# Antibody Fv design against tubulin-specific chaperone A

The target was tubulin-specific chaperone A from Tremella mesenterica.

Target sequence: MADDDFWVAEVIKQLDIKKGSLQRLWKEEQLYLKEVAEAQAQLDKLKQEGADGADVRNAAKIQQEAIKMVWRSRESTGQALRELNVFLDGSSGEELIMNTQSYQSALALSEEVTAASQAEINKRDASPSNV

Starting Fv, numbered sequentially along each chain: VH: QVQLQQSGADLVRPGASVKLSCTASGFTPPDDNDHWVKQRPEQGLEWIGRINPGTGKTKYAPKFQDKATLTADTSSNTAYLQLSSLTSEDTAVYYCGRDFFIQSWGQGTTLTVSS VL: DIVMTQSQKLMSTSVGDRVSITCKASQIGGLGVAWYQQKPGQSPKPLIYLIIQRATGVPDRFTGSGSGTDFTLTINNVQSDDLADYFCLQGQSPNSTFGAGTKLELK

Predicted starting complex, target first:
Amino acid sequence: MADDDFWVAEVIKQLDIKKGSLQRLWKEEQLYLKEVAEAQAQLDKLKQEGADGADVRNAAKIQQEAIKMVWRSRESTGQALRELNVFLDGSSGEELIMNTQSYQSALALSEEVTAASQAEINKRDASPSNV
Amino acid sequence: QVQLQQSGADLVRPGASVKLSCTASGFTPPDDNDHWVKQRPEQGLEWIGRINPGTGKTKYAPKFQDKATLTADTSSNTAYLQLSSLTSEDTAVYYCGRDFFIQSWGQGTTLTVSS
Amino acid sequence: DIVMTQSQKLMSTSVGDRVSITCKASQIGGLGVAWYQQKPGQSPKPLIYLIIQRATGVPDRFTGSGSGTDFTLTINNVQSDDLADYFCLQGQSPNSTFGAGTKLELK
Repeated sequence: MADDDFWVAEVIKQLDIKKGSLQRLWKEEQLYLKEVAEAQAQLDKLKQEGADGADVRNAAKIQQEAIKMVWRSRESTGQALRELNVFLDGSSGEELIMNTQSYQSALALSEEVTAASQAEINKRDASPSNV
Repeated sequence: QVQLQQSGADLVRPGASVKLSCTASGFTPPDDNDHWVKQRPEQGLEWIGRINPGTGKTKYAPKFQDKATLTADTSSNTAYLQLSSLTSEDTAVYYCGRDFFIQSWGQGTTLTVSS
Repeated sequence: DIVMTQSQKLMSTSVGDRVSITCKASQIGGLGVAWYQQKPGQSPKPLIYLIIQRATGVPDRFTGSGSGTDFTLTINNVQSDDLADYFCLQGQSPNSTFGAGTKLELK
């Protein structure tokens, strides 16, 4: 029993750390997705208004950079999710850990990020070329 | 942050007993286990057992159940490994370690059993 | 007891390479997997605990991975200072057990 207490405390600590990392990266990814939407809207507006070619090219460059940032952000979020899931999966069946708020809140975040990623995959697969 | 200092090298005859020591200094969490590990020359690591110094509770690998006795003295922060009925197979370096995941290691004690 | 099998006893590599050292458990034993580095005449040095966590002071080119019964220590951009013996440990079942070790040497 005493040995379980020591390793349980370390796992709970790591769950909190990994949850925090995932939460920050997930929020950052959502911000970049918003920036892509804003950059696309600006590009569309300039094309519709018949804006000068240099202005359209600049807006297109901004949109391409925003897309690149989403790609980079998704890699970081994915890695943080996989690391959190090592602890969640490995703690499955350990009541001293599973009954903690740390475990339950980390699991909820893992499920939220996973569901959002699956929804993006499903949307893309249903309409891979959306013009 | 815990530092582990082990007793010096020992030369003993077959059939004797020996008691090796491991003294912790620095920050030590309560009920942190002390582990003992054997390494024969040019061989791998073998876990002997662990002791909880606060409770005295021990756990031994089956190979060492009748060979090793672990004790601890909390007043001196010292853990002990006693080896009995020594044979040439007991010639090895013996390490102590702390933390459930053995994150601190002593410098090792060389034991030589020689006729 | 859980047997930890390191199938490669000796691995040859070159500076700058990526090396993966494997350790297979005889049964599922949970999160208590650790990795150690040992050089001749020295005590083992902790590298990884809880499958993926780096010990204090360990460079990020050392990574742990795995789940279930299959565990891996990966060394990216191998340096000459990384030439050593590497041991896995399962420390969460009733008894702790070490793998037999993998020696990493320069090709």

All structures and effects described here were computed, and none was measured by experiment.

Trial 1. Light L31F was predicted to be deleterious. In the starting design, light Leu31 of CDR-L1 packed against target Val11, Val86, Phe87 and Gly90, a largely nonpolar helical surface. With Phe, no reliable binding pose emerged. The bigger, stiffer ring may have fitted poorly in this background, and the starting design remained the incumbent.

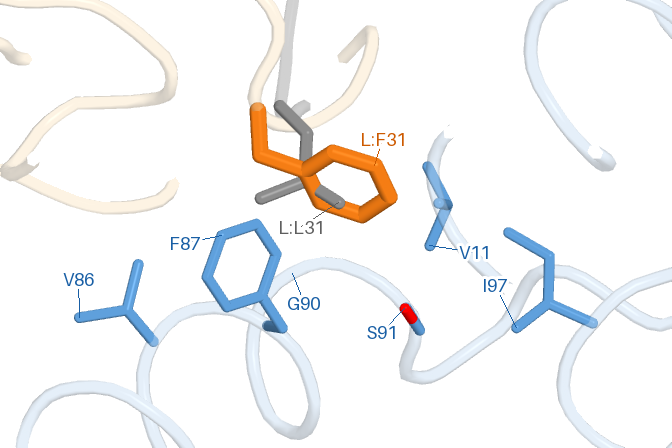
Light L31F near target Val11, Val86, Phe87 and Gly90, with the old side chain gray, the new one orange and target residues blue. Throughout, dashed lines are the polar contacts of just the one model drawn; the description keeps to bonds found in a majority of the models.

Trial 2. Light I52V came out far behind in the prediction and was dropped. Light Ile52 of CDR-L2 had rested on target Glu83, Val86 and Phe87, whereas the Val variant could not be placed with confidence. Val keeps the branching of Ile but is one carbon shorter, which suggests that this patch needed the full reach of the side chain.

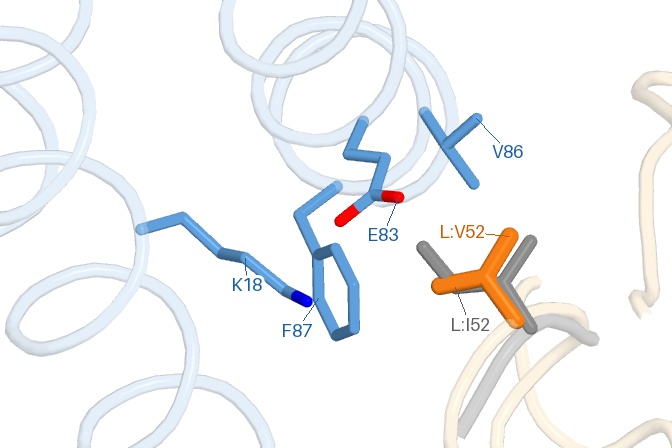
Light I52V beside target Lys18, Glu83, Val86 and Phe87.

Trial 3. Light Y49N gave a poorer predicted binder, so Tyr stayed. This framework residue, just ahead of CDR-L2, had only grazed target Glu10 and Gln14, yet the pose became uncertain with Asn. Such faint contacts do not explain the loss, although the ring may have supported the neighboring loop.

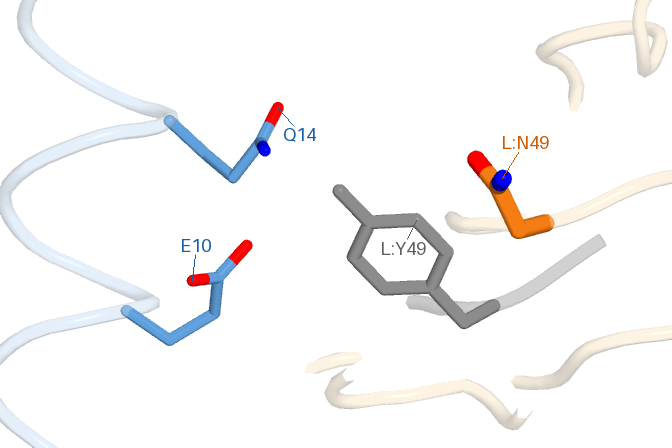
Light Y49N beside target Glu10 and Gln14.

Trial 4. Heavy K57F was computed to be unfavorable and was set aside. Heavy Lys57 of CDR-H2 had merely brushed target Met1, and the Phe variant had no dependable pose. The target's N-terminus is rich in Asp, so a positive charge may have suited this spot better than an aromatic ring.

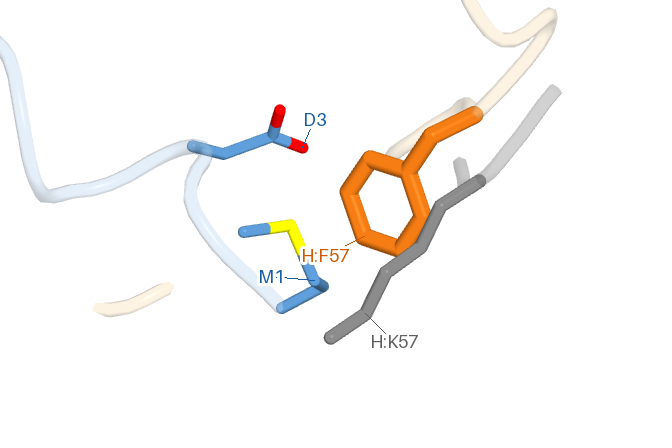
Heavy K57F near target Met1 and Asp3.

Trial 5. Heavy P30A/light I52Y came out far behind the incumbent in the prediction and was discarded. Heavy Pro30 of CDR-H1 had made no lasting target contact, while light Ile52 had packed against target Glu83, Val86 and Phe87. The variant could not be confidently positioned. Tyr may have been too bulky for the patch, or losing Pro may have loosened its loop, but the two effects could not be separated.

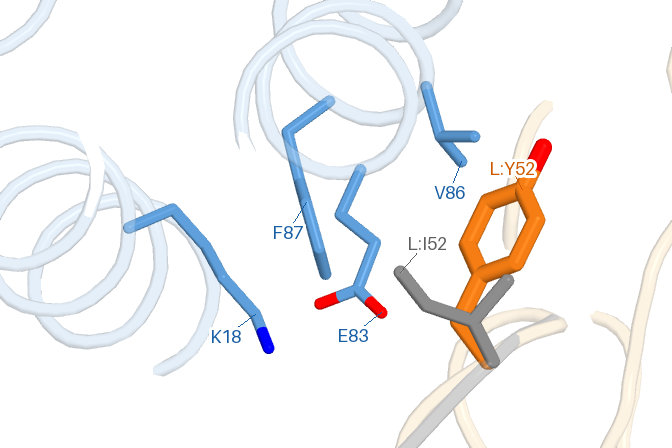
Light I52Y, laid onto the earlier design's pose, with target Lys18, Glu83, Val86 and Phe87.

Trial 6. Light G91L was predicted to be beneficial, and the variant became the incumbent. Neither Gly nor Leu at this CDR-L3 position touched the target consistently, so contacts do not account for the gain. Replacing a flexible Gly may have steadied the loop or filled space within the Fv.

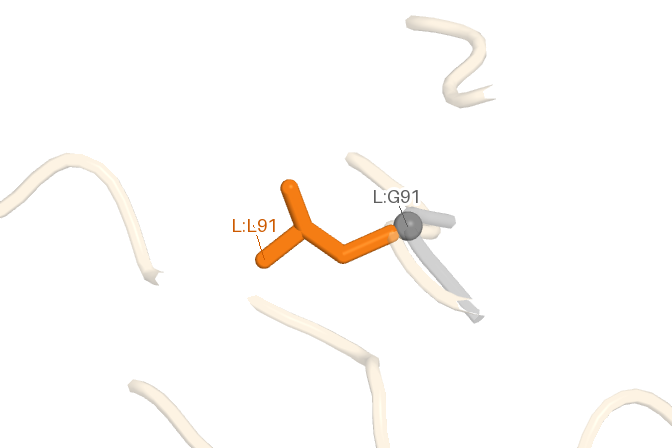
Light G91L, with no target residue close enough to be drawn.

Trial 7. Light L31F/A55H was a much poorer predicted binder and was not kept. Light Leu31 had covered target Val11, Val86, Phe87 and Gly90, while light Ala55 of CDR-L2 had no persistent contact. Together the two larger side chains left the pose unresolved. Neither was tried alone on this incumbent, so the loss could not be assigned to either.

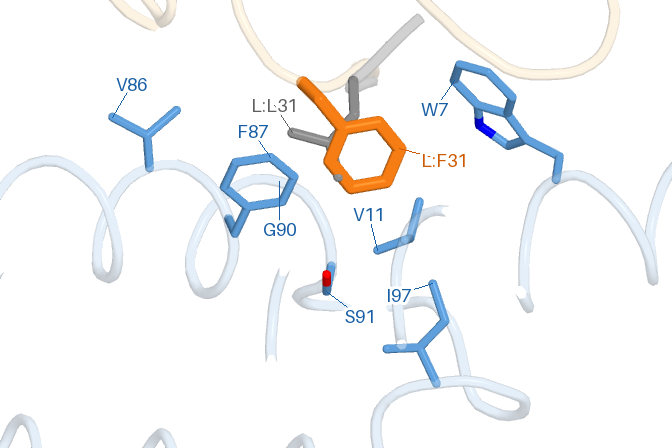
Light L31F near target Trp7, Val11, Val86, Phe87 and Gly90.

Trial 8. Light Q53F was computed to be strongly unfavorable, leaving the incumbent unchanged. Light Gln53 of CDR-L2 had lain against target Gln14 and hydrogen-bonded to target Lys18. With Phe there was no trustworthy pose. A phenyl ring cannot replace the amide as a hydrogen-bond partner, and it probably suited this polar edge of the site poorly.

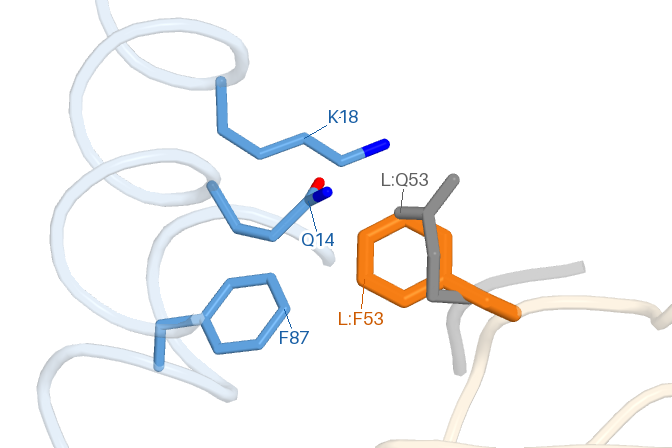
Light Q53F beside target Gln14, Lys18 and Phe87.

Trial 9. Heavy D31L/light G32K came out ahead in the prediction, and both edits were carried forward. In CDR-L1, light Gly32 had scarcely reached target Trp7, whereas Lys packed against it and formed a salt bridge with target Asp4. In CDR-H1, heavy Asp31 had packed on target Phe6, which Leu only skimmed. Heavy Phe101 lost its packing with target Glu10, and light Gln92 lost its packing with target Trp7. Lys offers both a nonpolar stem for the indole and a charge for the acidic N-terminus, but removing Asp may also have eased repulsion, and neither edit was tested alone.

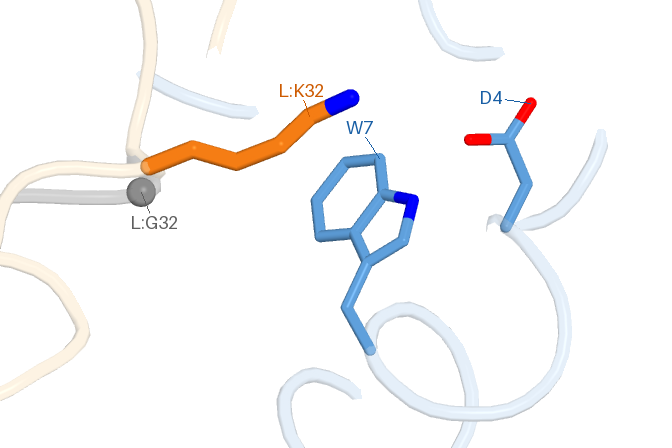
Light G32K beside target Asp4 and Trp7.

Trial 10. Light L31F, made on this new incumbent, gave a better predicted binder and was kept. Phe retained the contacts of Leu with target Val11, Val86, Phe87 and Gly90, but not the one with Trp7. Heavy Asn52 gained packing against target Phe6, while the salt bridge from light Lys32 to target Asp4 disappeared. The ring may have filled the nonpolar patch more completely. Since the same edit had been unfavorable in trial 1, its value evidently depended on the edits accepted in between.

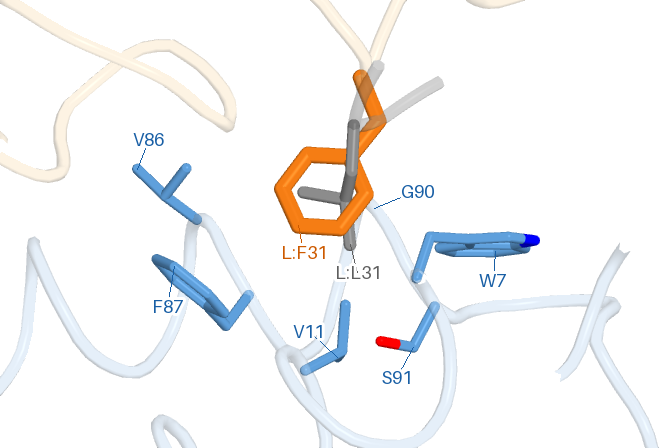
Light L31F near target Trp7, Val11, Val86, Phe87, Gly90 and Ser91.

Trial 11. Heavy K57R was predicted to be neutral, and the incumbent kept Lys. Lys had lightly touched target Asp3, and Arg made equally faint contact with target Met1, Ala2 and Asp3. Taken with trial 4, this suggested that either basic residue could serve beside the acidic N-terminus.

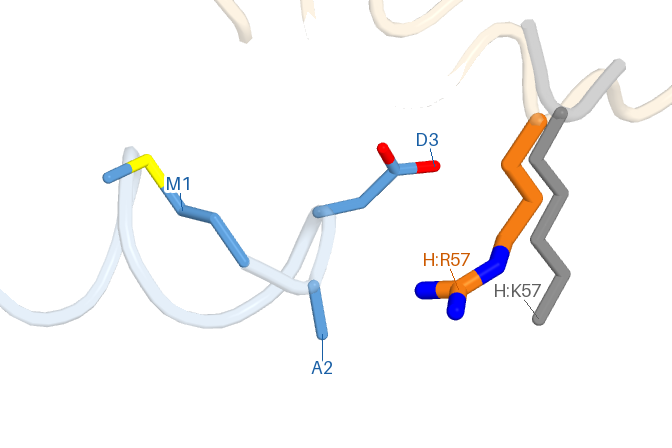
Heavy K57R near target Met1, Ala2 and Asp3.

Trial 12. Heavy N33S/light F31L was computed to be unfavorable, and neither edit was retained. In CDR-H1, heavy Asn33 had packed against target Phe6, whereas Ser hydrogen-bonded to target Asp3. Heavy Arg50 gained a salt bridge with that same Asp, and heavy Asn52 lost its contact with target Phe6. Light Leu31 met the same four target residues as Phe had. The new polar bonds may not have made up for the lost packing, but undoing the gain of trial 10 could also explain the result.

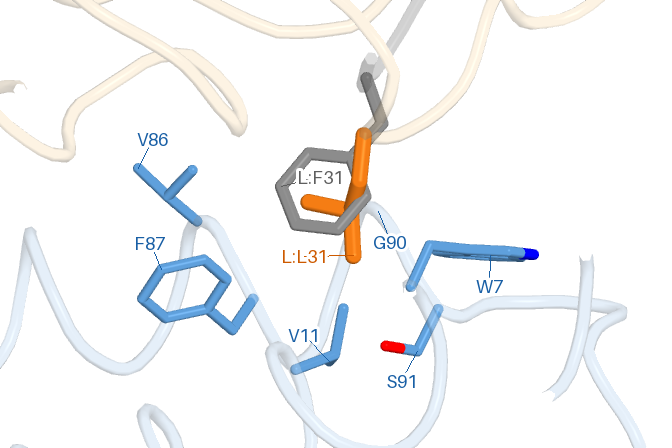
Light F31L near target Trp7, Val11, Val86, Phe87, Gly90 and Ser91.

Trial 13. Light L50H was predicted to be strongly deleterious and was rejected. Light Leu50 of CDR-L2 had packed against target Val11 and Phe87, and the His variant yielded no convincing pose. A polar imidazole was probably a poor match for these two hydrophobic side chains.

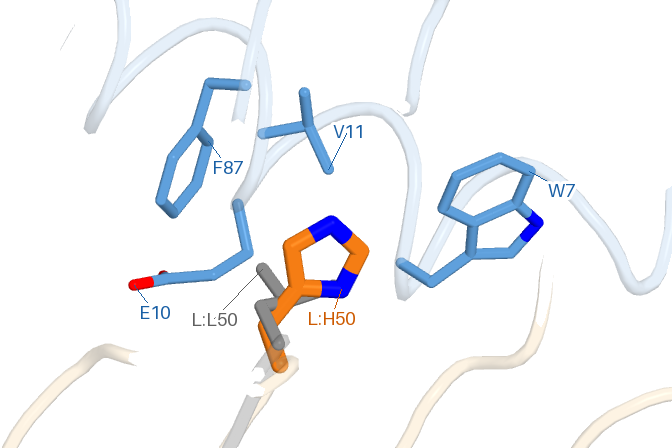
Light L50H, laid onto the earlier design's pose, with target Trp7, Glu10, Val11 and Phe87.

Trial 14. Light L50A came out far behind in the prediction, so Leu remained. Ala still touched target Phe87 but no longer reached Val11, and the pose shifted. Light Phe31 also lost target Val11, and hydrogen bonds vanished from heavy Asn52 to target Asp3 and from light Tyr49 to target Glu10. Heavy Phe100 gained packing with target Glu10. Heavy Asp99 gained a salt bridge with target Lys13 but came close to the like charge of Glu10. Along with trial 13, this implied that the position needed both bulk and nonpolar character.

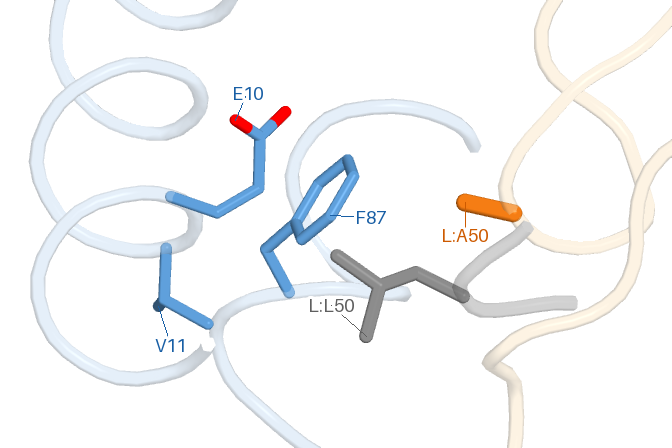
Light L50A near target Glu10, Val11 and Phe87.

The best design was the incumbent from trial 10, carrying heavy D31L and light L31F/G32K/G91L. It was a far better predicted binder than the start, and its interface was modelled with confidence.

Final Fv: VH: QVQLQQSGADLVRPGASVKLSCTASGFTPPLDNDHWVKQRPEQGLEWIGRINPGTGKTKYAPKFQDKATLTADTSSNTAYLQLSSLTSEDTAVYYCGRDFFIQSWGQGTTLTVSS VL: DIVMTQSQKLMSTSVGDRVSITCKASQIGGFKVAWYQQKPGQSPKPLIYLIIQRATGVPDRFTGSGSGTDFTLTINNVQSDDLADYFCLQLQSPNSTFGAGTKLELK

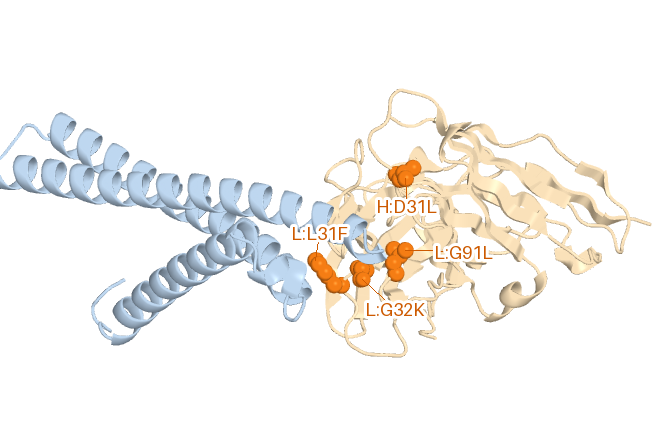
The final complex, with the target pale blue, the binder pale orange and the side chains that differ from the start as orange spheres.

The predictions favored close nonpolar packing on the helical surface around target Val11, Val86 and Phe87. That meant Leu at light 50, Ile at light 52 and a large hydrophobic residue at light 31, where Phe was preferred only once the other accepted edits were present. Target Trp7 was covered by light Lys32 and by heavy Phe100 and Phe101 of CDR-H3, while target Phe6 met heavy Asp32, Asn33 and Asn52. Of these, only light 32 and heavy 33 were varied, and never alone.

Around that core, the predictions favored polar partners: light Gln53 for target Gln14 and Lys18, light Tyr49 for target Glu10, and Lys or Arg at heavy 57 near the acidic N-terminus. Leu was preferred to Gly at light 91 despite making no steady contact. The changes to avoid were shortening light 50 or 52, putting His at light 50 or Asn at light 49, and placing Phe at light 53 or heavy 57. New salt bridges alone were no guide to a better predicted binder.